# Mutating a minibinder against an Actinomycetes tetratricopeptide repeat protein

The surface covered by the binder was formed by several helices and adjoining loops of the target, a tetratricopeptide repeat protein from Actinomycetes. A 63-residue minibinder of three helices lay across it, mainly through its first helix. All structures and binding effects described here were model predictions, not experimental findings.

Target sequence: MAERRTDPARFHSARAETTGNTLMTTPSTDPDPTMEAIGRAVAEGHAGDTAAARRELLALWSAIGPTGDPLHRCSLAHYLADLYEDPAQALAWDIRALDAADALTDHRVQEHHATLQIAAFYPSLHLNLADDYRRLGSFTAATHHLTAARTHAPTLPNDAYGTMLRTALDQIAEAIAHQDTTKRPTSPGPTT

Starting binder: NWELLWDLLFLALALKVSIEENSKSKSSIEKAKKKLLKKFEEFGKEFGFSEEEKEEIREFILR

Computed backbone of the complex, before any changes:
Amino acid sequence: MAERRTDPARFHSARAETTGNTLMTTPSTDPDPTMEAIGRAVAEGHAGDTAAARRELLALWSAIGPTGDPLHRCSLAHYLADLYEDPAQALAWDIRALDAADALTDHRVQEHHATLQIAAFYPSLHLNLADDYRRLGSFTAATHHLTAARTHAPTLPNDAYGTMLRTALDQIAEAIAHQDTTKRPTSPGPTT
Amino acid sequence: NWELLWDLLFLALALKVSIEENSKSKSSIEKAKKKLLKKFEEFGKEFGFSEEEKEEIREFILR
């Protein structure tokens, strides 16, 4: 067949930036292809195709099943929660993300660095639960998770991630104190 | 875009954990972190991150 007619320009243009894949679709240089697929779906959602991102993440969740790698399950559930406007659905996914993080903690590799990095998941996971419960009007549950997030937060370094998280915790605390159930941005920002 | 930065930092955390679980040596971990940083630098150019945001992601990945 005359595949030469499909020609070198096809591969030439596709390699202009990284010699392979472009954009959010990173090259397959990571030994964890499931995490790479998760990252690709997250990038698609931020590029505007939320329905495709949700569909892909759900397919991965279903494929790895309840005995799948807890790191993958935590990541999938965390991002799936962000793709639902309904706080009851977001809550269900954020509960699954926290459960997966606990399973990850129980089955973790013995390397000290991996253990410390896994601990860094907990403040954000509890923050998301606090926000979900707040939007549902469950302020007692929201306060419990806010407290849990604040208990874990000192394990974070004084870096941008820790600063963003502490800012978000303060914003959610204020919303809970005012019994404000309105949807807020899913991430902290310099707004307001 | 703070929502994007937040999602990327969580993703970077998950990928750092994966690297440490799948790597057999300190050298392999450092090589994988370097590749991860290169991927995130390309991602940052695509979405127009500020220099401050890029540096924060870099420090997070390398820690």

In each round, mutations were applied to the best design so far, the parent sequence, and judged against it.

## Round 1: L to H at position 13, K to F at position 39

The binder carrying H13 and F39 was predicted to underperform the parent sequence by a wide margin. Binder L13 had rested on target A120 and F121, whereas binder K39 only grazed target T29 and D30. No reliable binding geometry emerged, but polar histidine may have suited the nonpolar patch poorly.

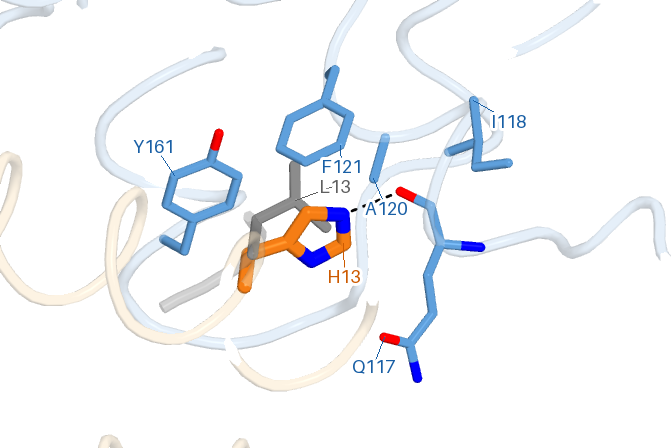
L to H at position 13 near target A120 and F121, with the old side chain gray, the new one orange and target residues blue. Here and below, any dashes link polar atoms that lie close in one sampled model; some don't hold up in repeat predictions, and the text doesn't count them.

## Round 2: L to V at position 13, E to L at position 21

Predicted binding was impaired with V13 and L21, and the binder could not be placed with confidence. Valine shortened the side chain facing target F121. Leucine removed the charge with which binder E21 had paired with target R108, albeit near the acidic target D69. Either change could have been responsible.

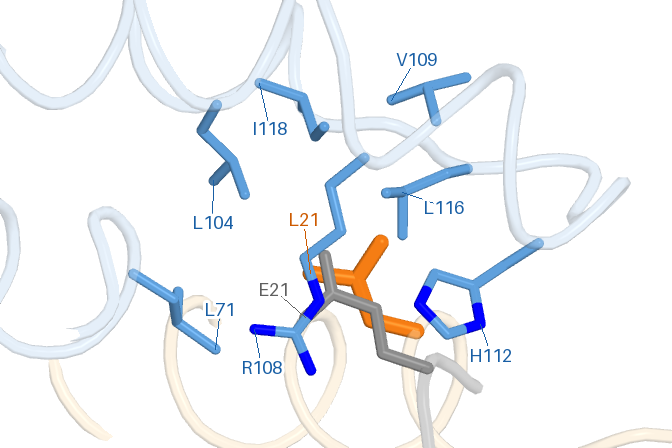
E to L at position 21, with target L71, R108 and I118.

## Round 3: K to S at position 35, F to M at position 43

With S35 and M43, affinity was expected to hold steady. Binder position 35 made no lasting target contact in either form. Methionine gave up the contact of binder F43 with target A43, which therefore seemed dispensable. The parent sequence was retained.

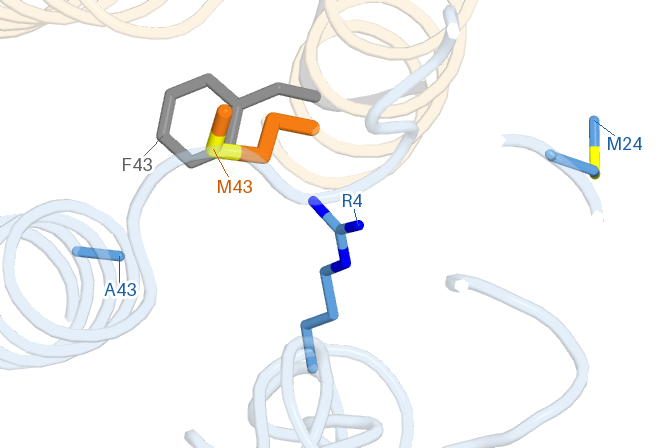
F to M at position 43, with target M24 and A43.

## Round 4: L to I at position 13, E to D at position 42

The predicted effect of I13 and D42 was unfavorable, and the complex was uncertain. Binder E42 had not engaged the target. Isoleucine preserved leucine's size but branches nearer the backbone, which might have altered the fit against target A120 and F121.

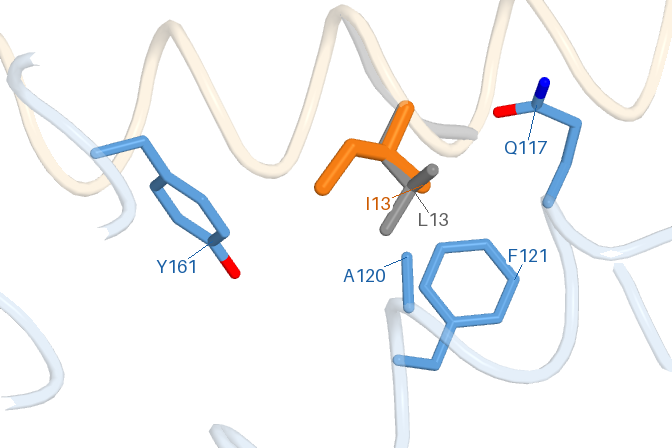
L to I at position 13, with target A120 and F121.

## Round 5: L to T at position 11, E to L at position 42

The design bearing T11 and L42 fell far short of the parent sequence in predicted binding. Binder L11 had lain against target G39, with a backbone-mediated hydrogen bond to target Y79. Threonine reduced the nonpolar surface there, while leucine replaced a charge outside the interface. Without a dependable model, the cause remained unresolved.

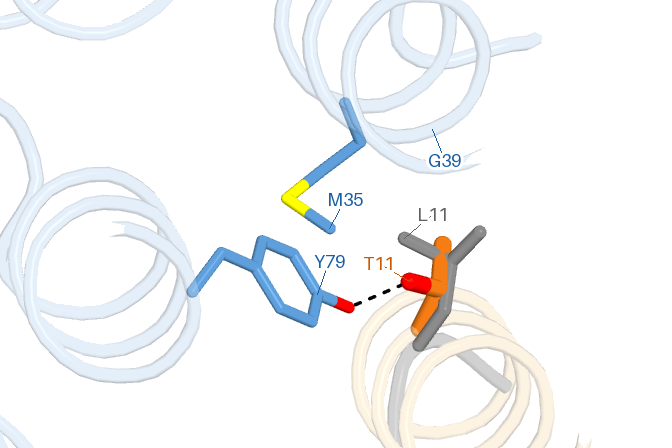
L to T at position 11, with target M35, G39 and Y79.

## Round 6: F to W at position 10, E to D at position 20

Computed binding was weakened by W10 and D20, and no convincing complex formed. Binder F10 had nestled among target H78, Y79 and F121, and binder E20 had hydrogen-bonded to target Q117. The larger ring may have crowded its pocket, or the shorter acid may have missed its partner.

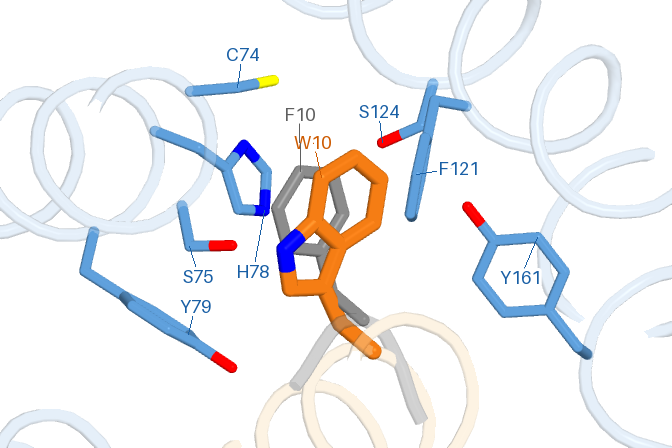
F to W at position 10, with target H78, Y79 and F121.

## Round 7: L to E at position 13, F to W at position 47

With E13 and W47, affinity was predicted to fall sharply, and the binder's placement was unreliable. Binder F47 had lacked a stable target contact. Glutamate seemed the likelier liability, since burying a charge against target A120 and F121 would cost favorable interactions with water.

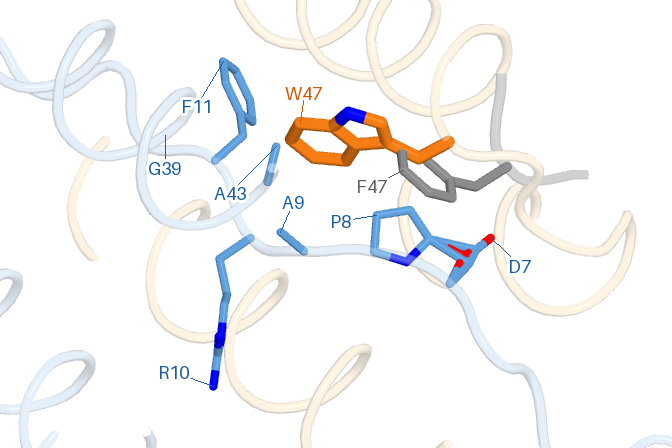
F to W at position 47, with target F11, G39 and A43.

## Round 8: L to F at position 13, E to L at position 42

The modelled effect of F13 and L42 on binding was negative, again without a trustworthy complex. Phenylalanine kept the side chain facing target F121 nonpolar but was perhaps too bulky. Binder L42 had also featured in round 5, so it could not be discounted.

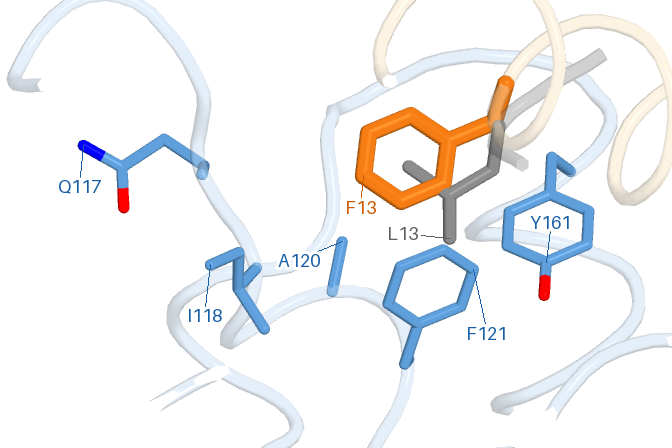
L to F at position 13, with target A120, F121 and Y161.

## Round 9: L to A at position 5, R to E at position 63

The binder with A5 and E63 was predicted to bind less well than the parent sequence. Alanine scarcely reached target M164, which leucine had covered. At the binder's C-terminus, a salt bridge to target D159 became a meeting of like charges. Binder D7 also lost its hydrogen bond and packing with target H46.

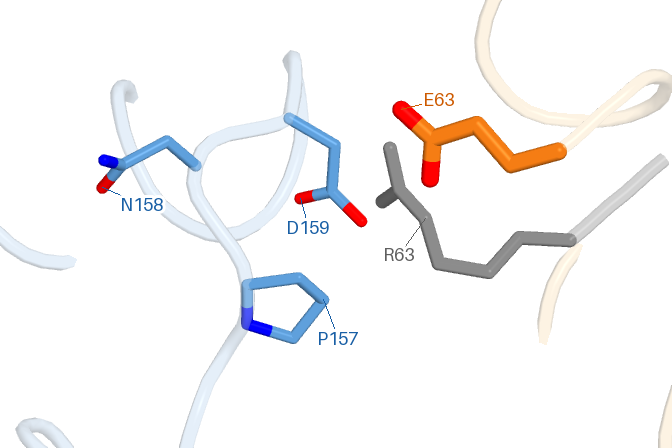
R to E at position 63, with target P157, N158 and D159.

## Round 10: L to T at position 11, F to L at position 43

Predicted binding was diminished with T11 and L43. Binder T11 added a hydrogen bond to target Y79 but no longer packed against target G39. Binder L43 touched target R40 as well as A43, while binder F60 left target Y161. The new polar contact apparently did not compensate for lost packing.

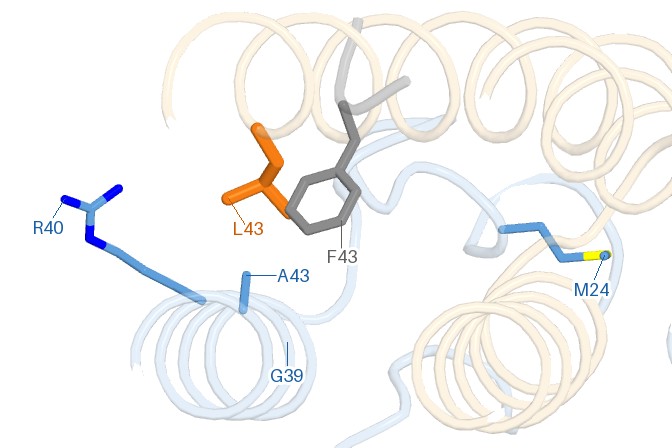
F to L at position 43, with target G39, R40 and A43.

## Round 11: F to L at position 10, L to I at position 13

With L10 and I13, affinity was expected to drop steeply, and no credible arrangement was found. Both original binder residues had contacted target F121, so removing one's ring and reshaping the other plausibly disturbed the same nonpolar cluster twice.

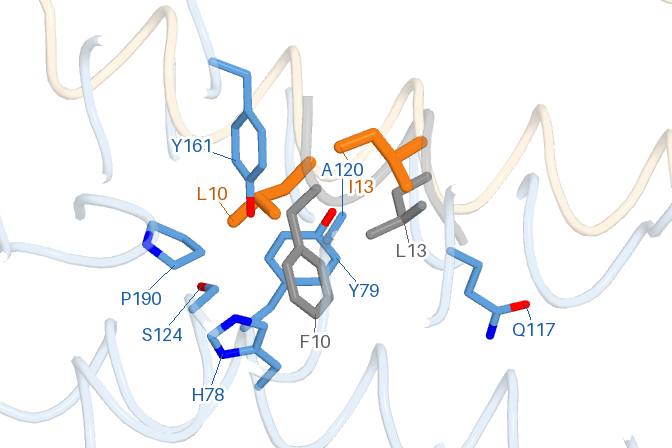
F to L at position 10 and L to I at position 13, with target H78, Y79 and A120.

## Round 12: F to L at position 10, N to G at position 22

The computed effect of L10 and G22 was adverse, and the binding geometry was doubtful. Leucine may have underfilled the space between target H78, Y79 and F121. Binder N22 had made no persistent target contact, but glycine could have loosened the end of the first helix.

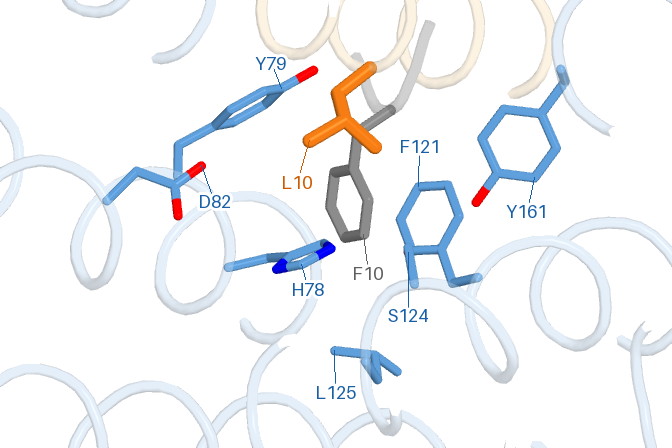
F to L at position 10, with target H78, Y79 and F121.

## Round 13: W to R at position 6, E to R at position 21

The binder carrying R6 and R21 was predicted to outperform the parent sequence, and replaced it. Binder W6 had packed against target S124, M164, L165, S187 and P188. Arginine kept the M164 and L165 contacts and added hydrogen bonds to target S124 and N128, suggesting a site suited to a long chain with a polar tip.

Binder R21 gave up the salt bridge to target R108, but formed one with target D69 in place of a like-charge encounter, and leaned on target L71. Binder F47 also gained contacts with target H46 and A47. The two mutations' contributions could not be separated.

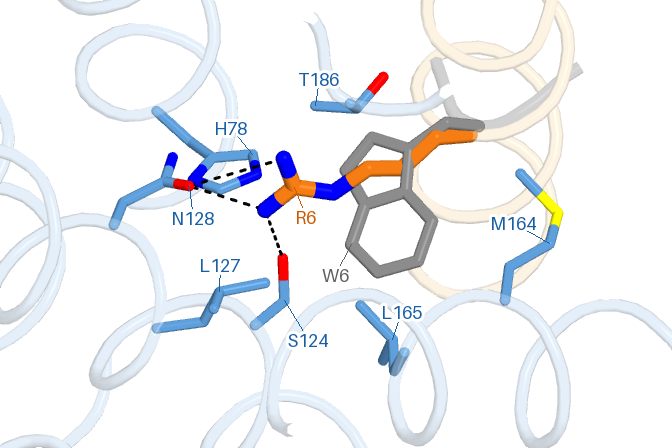
W to R at position 6, with target S124, N128, M164 and L165.

## Round 14: L to Q at position 5, K to R at position 35

Modelled binding was impaired with Q5 and R35. Glutamine still touched target M164, and binder position 35 remained off the interface. However, binder D7 lost its hydrogen bonds to target H46 and Y79. The H46 bond had also vanished in round 9, hinting that binder L5 helped seat this end of the helix.

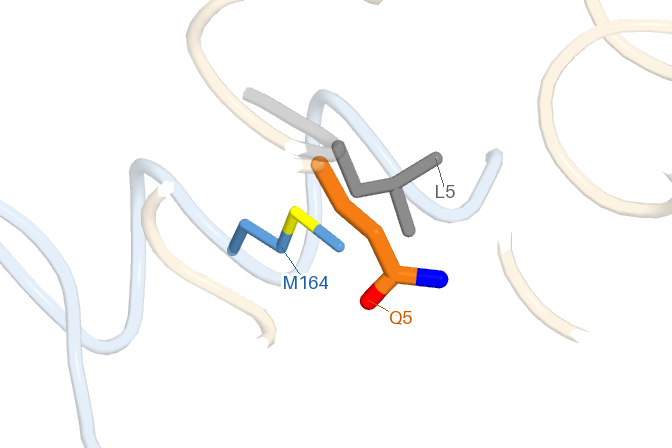
L to Q at position 5, with target M164.

## Round 15: R to E at position 6, L to Y at position 13

With E6 and Y13, affinity was predicted to decline greatly. Binder E6 kept a hydrogen bond to target S124, but lost target N128 and L165 and brought negative charge near target D82. Binder Y13 retained leucine's contacts and added target Y161, so the charge reversal offered the more evident explanation.

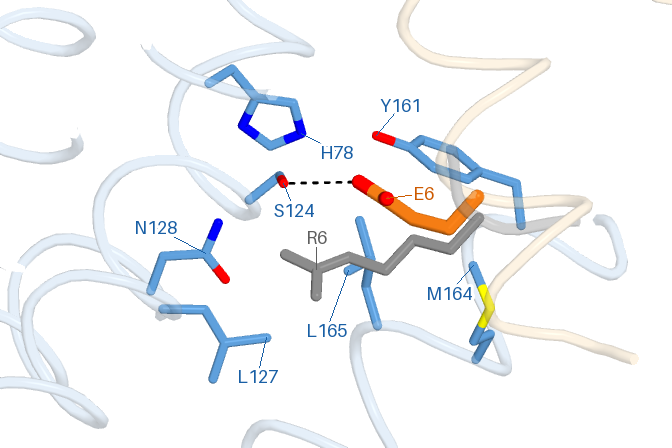
R to E at position 6, with target S124, N128 and M164.

## Round 16: L to V at position 11, E to D at position 56

The predicted effect of V11 and D56 was favorable, and this design became the parent sequence. Binder L11 had contacted target G39 and Y79; valine left Y79 and settled among target I38, G39 and V42. Similar in shape to threonine but wholly nonpolar, it may have suited this helix face better. Binder D56 kept glutamate's contact with target A160, and its share of the gain was unknown.

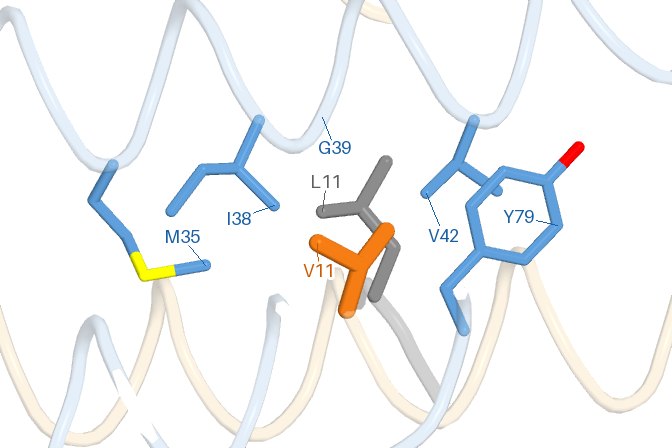
L to V at position 11, with target I38, G39 and V42.

## Round 17: S to Y at position 23, K to E at position 38

The design with Y23 and E38 underperformed the parent sequence in predicted binding. Neither binder position had engaged the target, but tyrosine now reached target P31. The binder shifted, its R6 losing a hydrogen bond to the backbone of target S124 and its F47 leaving target A43. The peripheral contact may have come at the expense of established ones.

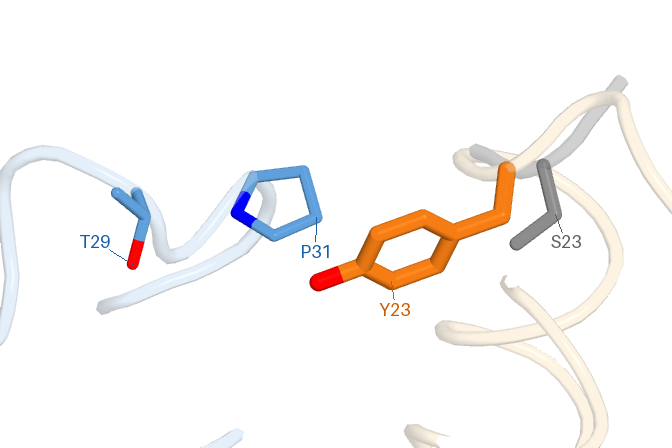
S to Y at position 23, with target T29 and P31.

## The best design

The design from round 16 was the best overall, combining R6, V11, R21 and D56. It was predicted to bind far better than the starting binder, with a confidently modelled interface.

Final binder: NWELLRDLLFVALALKVSIERNSKSKSSIEKAKKKLLKKFEEFGKEFGFSEEEKEDIREFILR

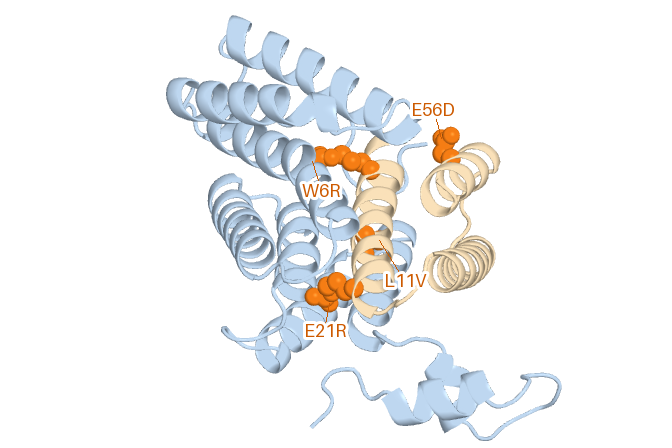
The final complex, with the target pale blue, the binder pale orange and side chains differing from the start as orange spheres.

## What the target wanted from a binder

The predictions favored a nonpolar face on the binder's first helix, although paired mutations left individual preferences as inferences. Binder F10 and L13 flanked target F121, supported by binder A14 and V17, and every design altering position 10 or 13 fared worse. Compact, nonpolar valine was favored at binder position 11, against target I38, G39 and V42, and leucine at position 5, against target M164.

Around this core, the predictions favored arginine at binder position 6, hydrogen-bonding to target S124 and N128, and at position 21, pairing with target D32 and D69 in the final model. Binder D7 and E20 supplied hydrogen bonds to target H46 and Q117. The changes to avoid appeared to be reshaping the residues at binder positions 10 and 13, making positions 5, 11 or 13 polar, and placing acids at positions 6 or 63, near target D82 and D159.